Mutations in a minibinder against a bacterial glutaredoxin

The target was glutaredoxin from Flavonifractor plautii.

Target sequence: MAIKVYGSNICPGTMRFVSILTAHGIMPQFINVTGSIDHLKEFITFRDTSPLYDGMRGSGAIGFPLVQLEDGTYTRDVNTVLAGLGIDEKMEFSK

Starting binder: SHYYLQNERLLRLYNEIGAAFIKGDKEGFKKKVENFLKELKKVYGDDFKETAREFRRDATNLIRQIADDKERAEKFIEILKEVVKEALN

Co-folded model of the target and the binder:
């Protein structure tokens, strides 16, 4: 089961994360929510109730990327994902 | 914009351009841009030139946003612009 990345092709954080994974030979399933209404509904349904988005709902922040690991667990912590894959690149987020 | 990335194959090829940039692989980057443009032309036919100009703008922005070194980003953007220029002739 591949790593799933929920995000958007117009989100720089999403694209940098996917590009880093691809550069290291890890091919995620990219769930591009701006390319499919069904993908968008899937993401919003998760975001509506997940504790990962506590404090973010209502702020206007989207919370991309969202990562589903191969064991089915979800995280928004992309640097922990990269470290767990043995990738020593780190992402810094713009404000 | 970015409408051409609703096509899953084009999205995959677009991601490969970003990956080649991250690797710092100039020849690989050039080839990935060429491969993207070949597929774009196949999909868009008569609309290719307009869509390729949009891609050039979008990919330039991507490289600047994912780069941590401005000088390197501009060198790769120069390669991108030259490949697109050739494809538009």
């Amino acid at each position: 089961m591949a790593i799933k990345v929920y995000g958007s092709n117009i989100c720089p954080g999403t694209m940098r994360f996917v590009s880093i994974l691809t550069a290291h030979g890890i091919m995620p399933q990219f769930i591009n929510v701006t390319g499919s209404i069904d993908h968008l509904k899937e993401f919003i349904t998760f975001r509506d109730t997940s504790p990962l988005y506590d404090g973010m709902r209502g702020s206007g922040a989207i919370g991309f990327p969202l990562v589903q690991l191969e064991d089915g667990t979800y995280t928004r912590d992309v640097n922990t994902v990269l470290a767990g894959l043995g990738i020593d690149e780190k992402m810094e987020f713009s404000k | 914009s970015h409408y051409y990335l609703q096509n899953e194959r084009l999205l995959r090829l677009y991601n490969e351009i970003g990956a080649a940039f991250i690797k710092g692989d100039k020849e690989g980057f050039k080839k990935k841009v060429e491969n993207f443009l070949k597929e774009l032309k196949k999909v868009y036919g008569d609309d290719f030139k307009e869509t390729a100009r949009e891609f050039r703008r979008d990919a330039t922005n991507l490289i600047r946003q994912i780069a941590d070194d401005k000088e390197r980003a501009e060198k790769f953007i120069e390669i991108l612009k030259e490949v697109v220029k050739e494809a538009l002739n």

All structures here were predicted, and every verdict on binding was computed from them rather than measured.

The first trial combined three binder mutations, H2→G, A19→I and L62→M. H2 had rested on the target's I10, A19 on its T22 and A23, and L62 on its M15. The computed result was much weaker binding than for the starting design, which remained the parent. No reliable pose emerged. Isoleucine may have crowded a site that suited alanine, but the three effects could not be separated.

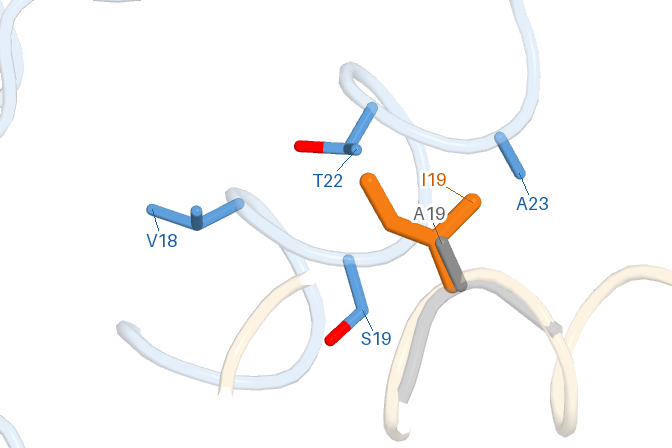
A19→I laid onto the parent's pose near target V18, S19, T22 and A23, with the old side chain gray, the new one orange and target residues blue. Dashes in these pictures mark polar contacts in a single prediction; some don't hold up in repeat predictions, and the text doesn't count them.

Trial 2 made Q65→V and I66→Y in the binder's third helix, where the old residues lay against the target's P12 and R16, respectively. Adding the pair was expected to weaken binding. The complex could not be modelled with confidence, leaving open whether the shorter valine or the bulkier tyrosine fitted poorly.

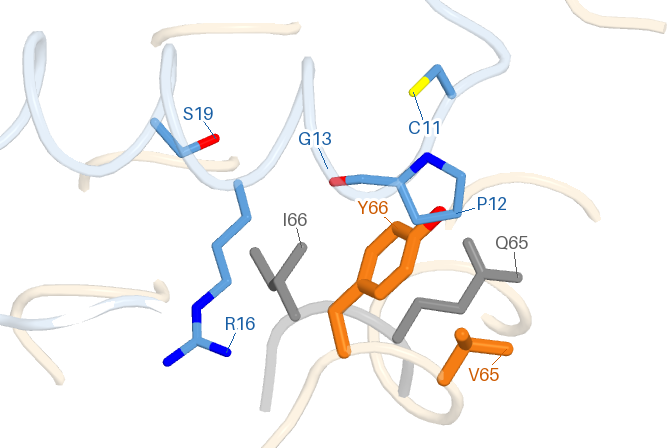
Q65→V and I66→Y laid onto the parent's pose near target C11, P12, G13, R16 and S19.

Trial 3 paired A19→P, facing the target's T22 and A23, with I66→V, facing its R16. Per the model, recognition was probably severely impaired. The binder's placement was uncertain. Proline lacks the amide hydrogen needed within a helix and may have distorted the first helix, although the shortening at 66 could also have mattered.

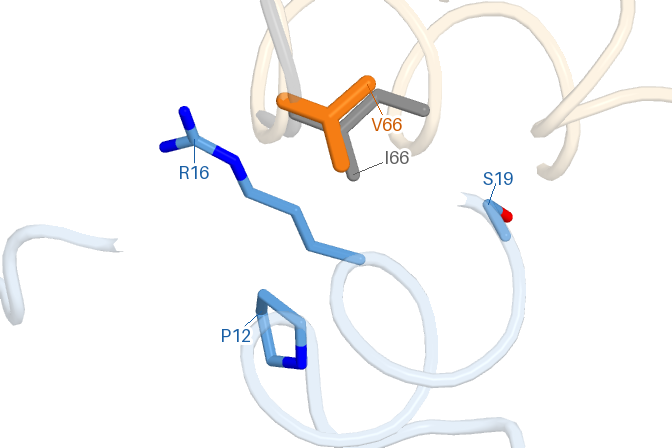
I66→V laid onto the parent's pose near target P12, R16 and S19.

Trial 4 introduced K23→E and I66→Q. The lysine had touched the target's A23, and the isoleucine its R16. In the prediction, the pair seemed highly unfavorable to binding. No dependable pose was found. Glutamine may have been a poor partner for the aliphatic part of the arginine, but the charge reversal at 23 was another candidate.

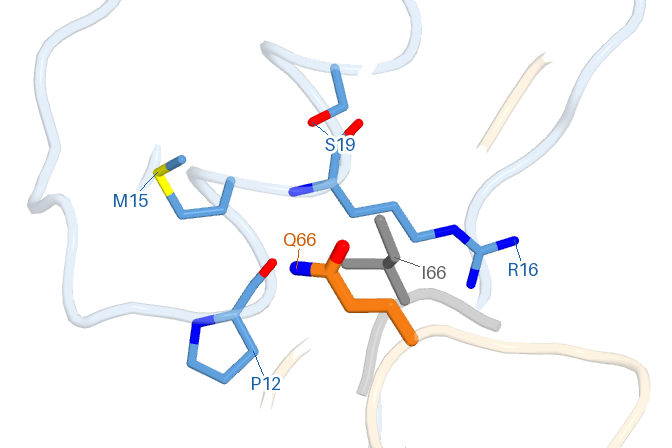
I66→Q laid onto the parent's pose near target P12, M15, R16 and S19.

Trial 5 combined A19→L, opposite the target's T22 and A23, with I66→N, opposite its R16. The model suggested that these greatly hindered recognition. Again the pose was unresolved, and either added bulk at 19 or lost nonpolar surface at 66 could have been responsible.

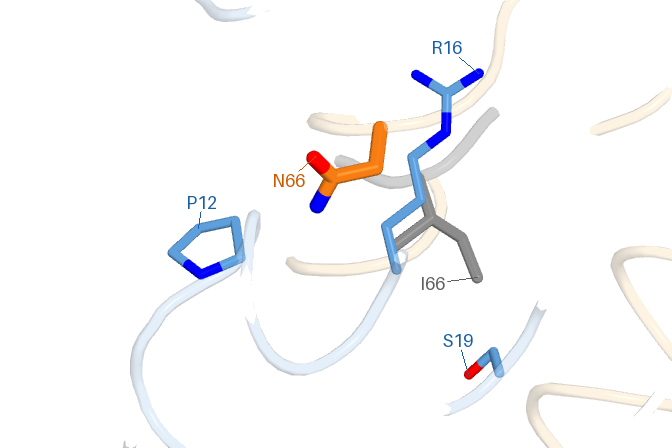
I66→N laid onto the parent's pose near target P12, R16 and S19.

Trial 6 made A19→V alone, adding two methyl groups to the side chain that met the target's T22 and A23. As far as predicted binding went, this was detrimental. No trustworthy pose was obtained, but the effect belonged to one mutation. The binder's helix probably ran too close to the target's helix here to admit a branched side chain.

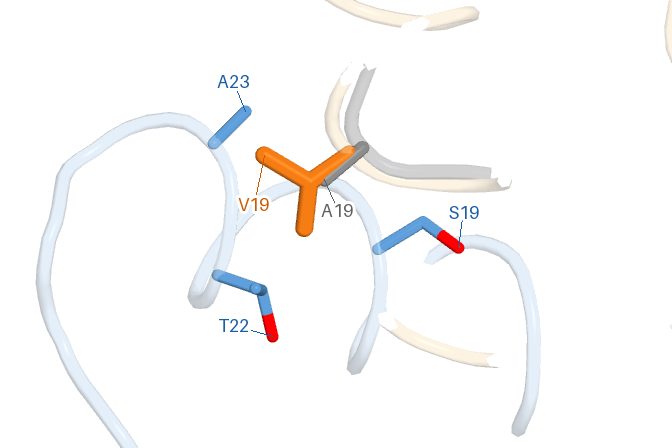
A19→V laid onto the parent's pose near target S19, T22 and A23.

Trial 7 made I22→Q, replacing a binder residue that lay against I20 and A23 on the target helix. Much weaker binding was computed, with no credible pose. A polar amide was presumably ill suited to two nonpolar neighbors that offered it no side-chain hydrogen bonds.

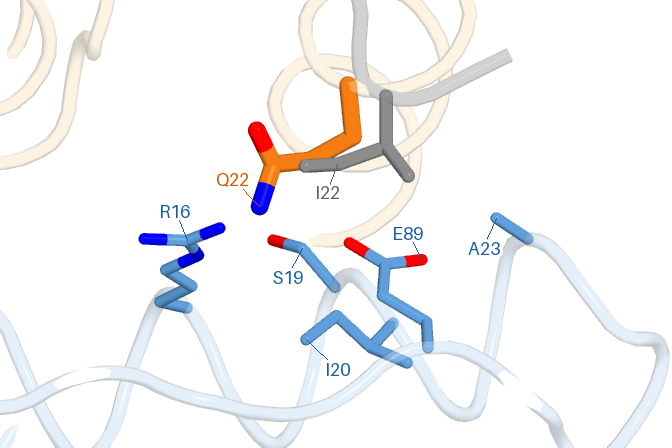
I22→Q near target R16, S19, I20, A23 and E89.

Trial 8 made N15→L in the binder's first helix, where the asparagine had touched the target's V18. This was expected to make binding much tighter, and the variant became the parent. Leucine kept the V18 contact and reached the target's M15, while binder I22 gained a contact with target S19. Leucine is close to asparagine in size but nonpolar, so it probably covered this hydrophobic patch without the cost of burying an amide.

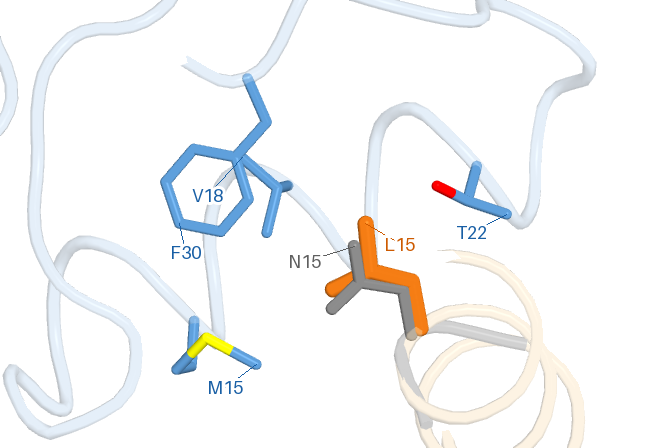
N15→L near target M15, V18, T22 and F30.

Trial 9 reversed a charge in the third helix with E50→K, at a position with no persistent target contact. Per the model, recognition probably stayed about the same, and the parent was retained. Lysine made no lasting contact either, which likely explained the indifference.

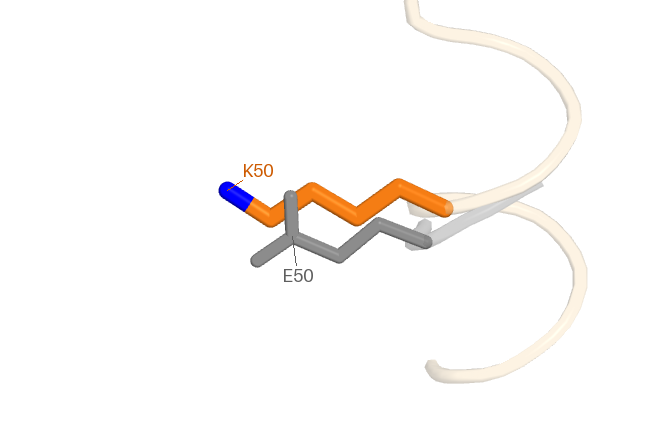
E50→K, with no target residue close enough to be drawn.

Trial 10 placed A19→L alone in the parent, again at the contact with the target's T22 and A23. It seemed strongly unfavorable to modelled binding, and the pose was indeterminate. Together with the valine result, this pointed to a lack of room: nonpolar character appeared to be of no use if the side chain held the helices apart.

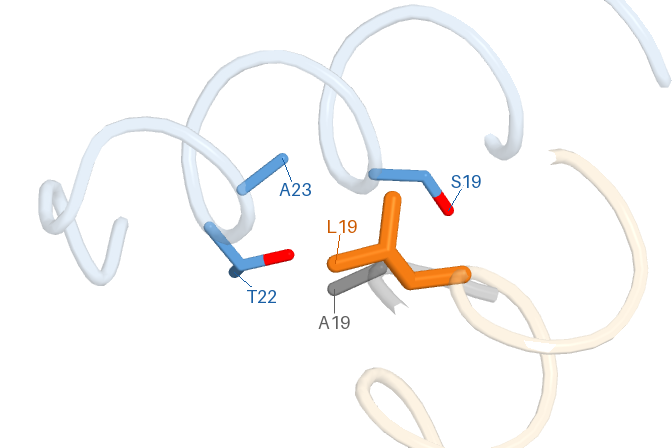
A19→L near target S19, T22 and A23.

Trial 11 combined Q6→D, R12→M and L15→R. Q6 had touched the target's G35, R12 had hydrogen-bonded to the backbone of its P28, and L15 had covered its M15 and V18. The model suggested a large loss of recognition. Aspartate only grazed the target's N9, N32 and T34, methionine found no steady partner, and binder I66 lost its backbone hydrogen bond to target R16. The new arginine kept V18 and hydrogen-bonded to target T22, but left M15. Placing a charge on the hydrophobic patch was one plausible cost among several.

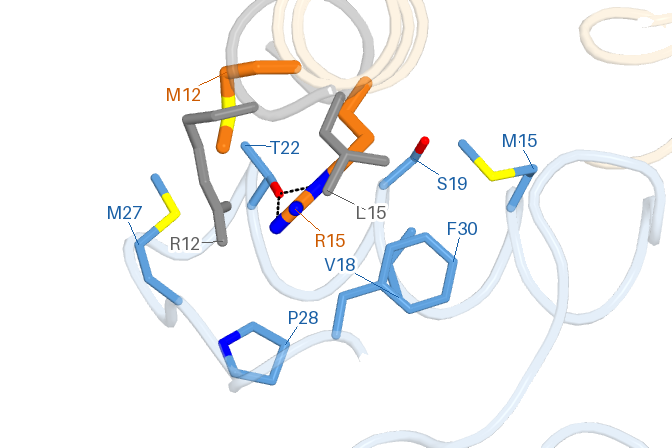
L15→R and R12→M near target M15, V18, S19, T22, M27, P28 and F30.

Trial 12 paired H2→N with R12→A. The histidine had leaned on the target's I10, and the arginine had bonded to the backbone of its P28. For predicted binding, the pair was detrimental. Asparagine formed a hydrogen bond to target N9, while alanine made no regular contact. The new bond apparently did not repay the two interactions given up.

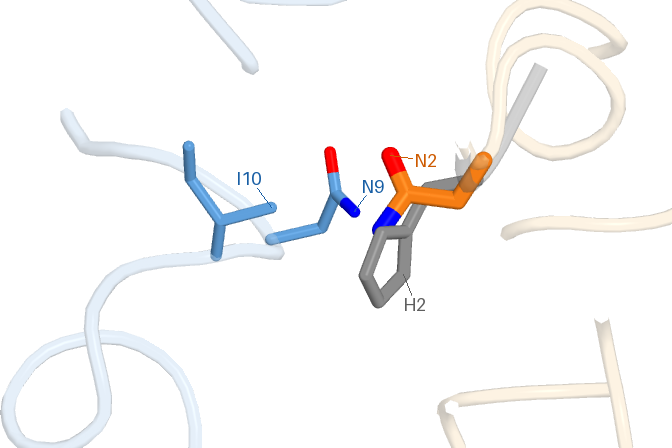
H2→N near target N9 and I10.

Trial 13 made L5→N in the binder's N-terminal loop, where leucine had rested on the target's N9. The computation gave weaker binding. Asparagine hydrogen-bonded to target N32, and binder R12 and L15 picked up target M27 and T22, respectively. However, H2 lost target I10, and both Y14 and L15 lost target M15. The polar replacement seemed to have shifted the binder away from useful nonpolar contacts.

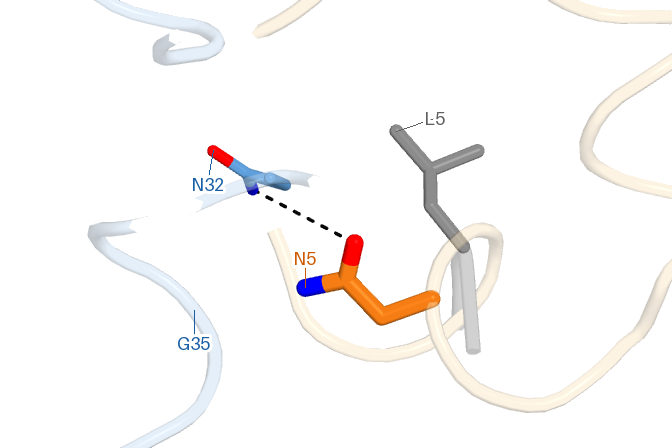
L5→N near target N32 and G35, with the old binder laid onto the new pose.

Trial 14 combined L5→E, Y14→F and L15→K. L5 had touched the target's N9, Y14 its M15, and L15 its M15 and V18. Adding all three was expected to make binding far weaker. No convincing pose resulted. Charges in place of two contacting leucines were a likelier cause than the missing tyrosine hydroxyl, though none was tested alone.

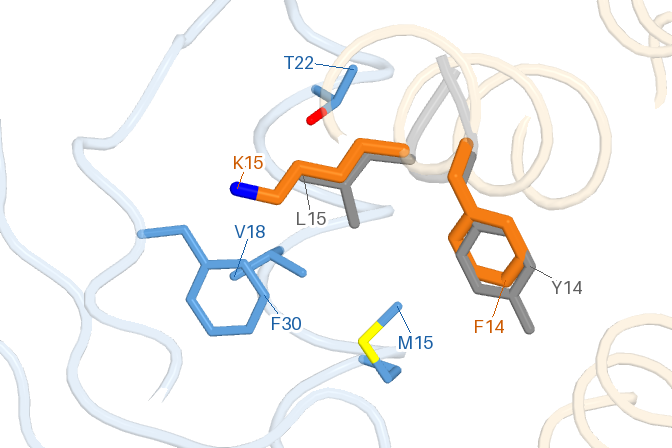
L15→K and Y14→F laid onto the parent's pose near target M15, V18, T22 and F30.

Trial 15 paired L15→Y, over the target's M15 and V18, with A19→T, beside its T22 and A23. Per the model, recognition probably suffered greatly, and the arrangement of the complex was uncertain. Threonine branches like valine and may have met the same crowding, so tyrosine could not be judged separately.

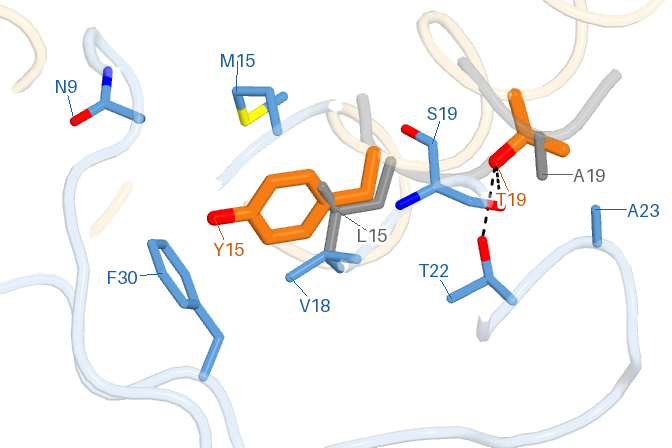
L15→Y and A19→T near target N9, M15, V18, S19, T22, A23 and F30.

Trial 16 introduced L11→Q and R12→E. In the parent, L11 lay on the target's F30 and R12 bonded to the backbone of its P28. The pair seemed favorable to predicted binding and was carried forward. Glutamine retained F30, and glutamate lay against target M27. Binder Q6 gained a hydrogen bond to the backbone of target G35, and L15 reached target M27 and P28, although L15 lost target M15 and H2 lost target I10. A resettling toward the M27 loop may have supplied the gain, which could not be credited to either mutation alone.

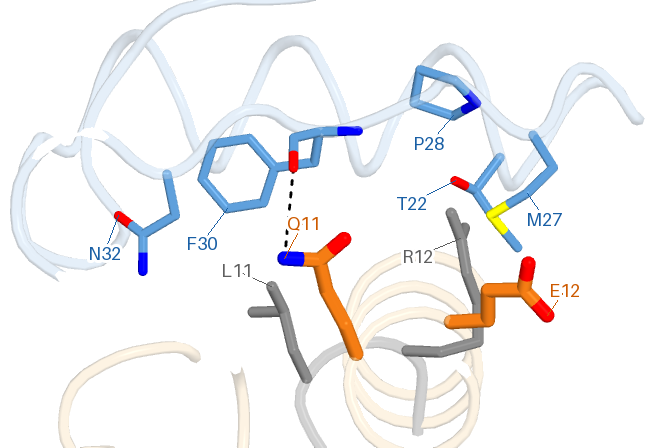
L11→Q and R12→E near target T22, M27, P28, F30 and N32.

Trial 17 combined E12→K, Y14→W and T51→V. E12 had touched the target's M27 and Y14 its M15, while T51 had no stable contact. The model suggested that recognition was severely hindered. Lysine only brushed M27, tryptophan stayed on M15, valine remained out of contact, and binder Q6 gained packing on target G35. These modest differences did not explain so large a loss.

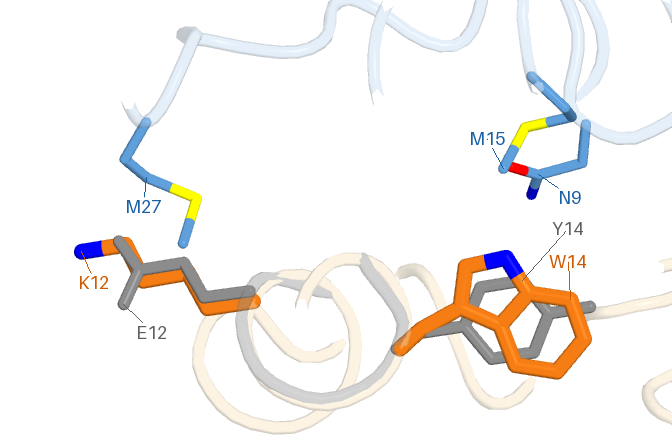
Y14→W and E12→K near target N9, M15 and M27.

Trial 18 combined E16→L, A19→G and F76→H. E16 had only skimmed the target's T22 and M27, A19 had lain against its T22 and A23, and F76 had no consistent target contact. As far as computed binding went, the set was beneficial, and it was kept. L16 settled on M27, and the backbones of G19 and L15 both hydrogen-bonded to T22, though L15 lost target P28. H76 stayed out of contact. Glycine probably let the helices approach more closely while leucine gave the methionine a nonpolar partner, but neither contribution was isolated.

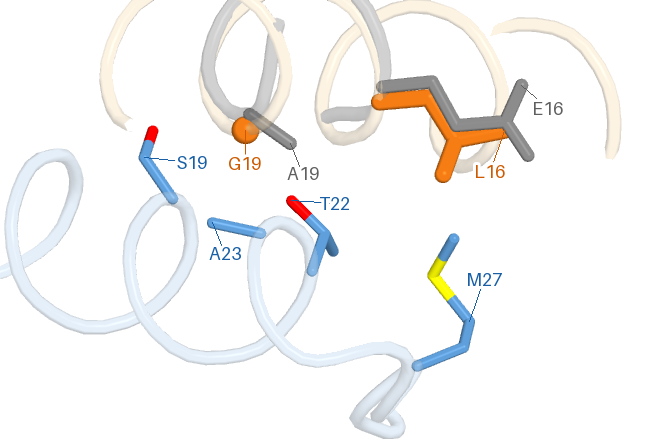
A19→G and E16→L near target S19, T22, A23 and M27.

That variant was the best overall, with a confidently modelled interface and much better predicted binding than the start. It carried L11→Q, R12→E, N15→L, E16→L, A19→G and F76→H.

Final binder: SHYYLQNERLQELYLLIGGAFIKGDKEGFKKKVENFLKELKKVYGDDFKETAREFRRDATNLIRQIADDKERAEKHIEILKEVVKEALN

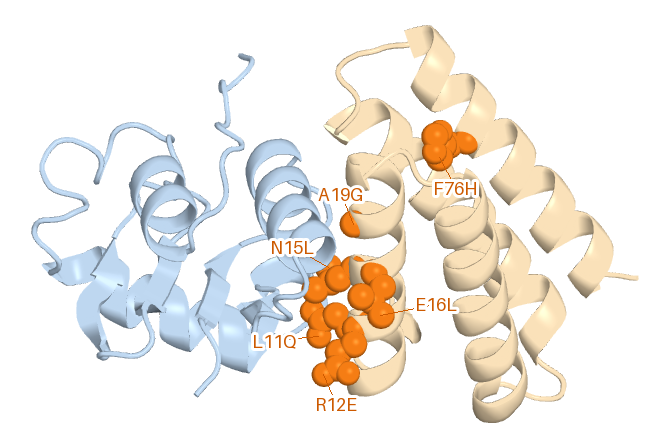
The final complex, with the target pale blue, the binder pale orange and the side chains that differ from the start shown as orange spheres.

The predictions favored a binder whose first helix lay close along the target, with nonpolar side chains around a very small residue at 19. The clearest single gain was leucine at 15, which finally touched target V18, M27 and F30. Isoleucine at 22, against target S19 and A23, and leucine at 5, against target N9, both outperformed polar amides. Position 19 favored alanine over valine or leucine, and the best design had glycine there, its backbone bonded to target T22.

Support for the other positions came from combined mutations or retained contacts. Binder Q11 met target F30, E12 and L16 met M27, and K23 met A23. Binder Y14, L62 and I66 gathered around target M15, with I66 also holding R16 and Q65 touching P12. In the N-terminal loop, H2 and Q6 hydrogen-bonded to target N9 and G35, respectively. The predictions argued against bulk at 19 and polar amides at 5 and 22 and, less directly, against positive charge at 15 or replacing I66. A new hydrogen bond did not appear to be worth the loss of established nonpolar packing.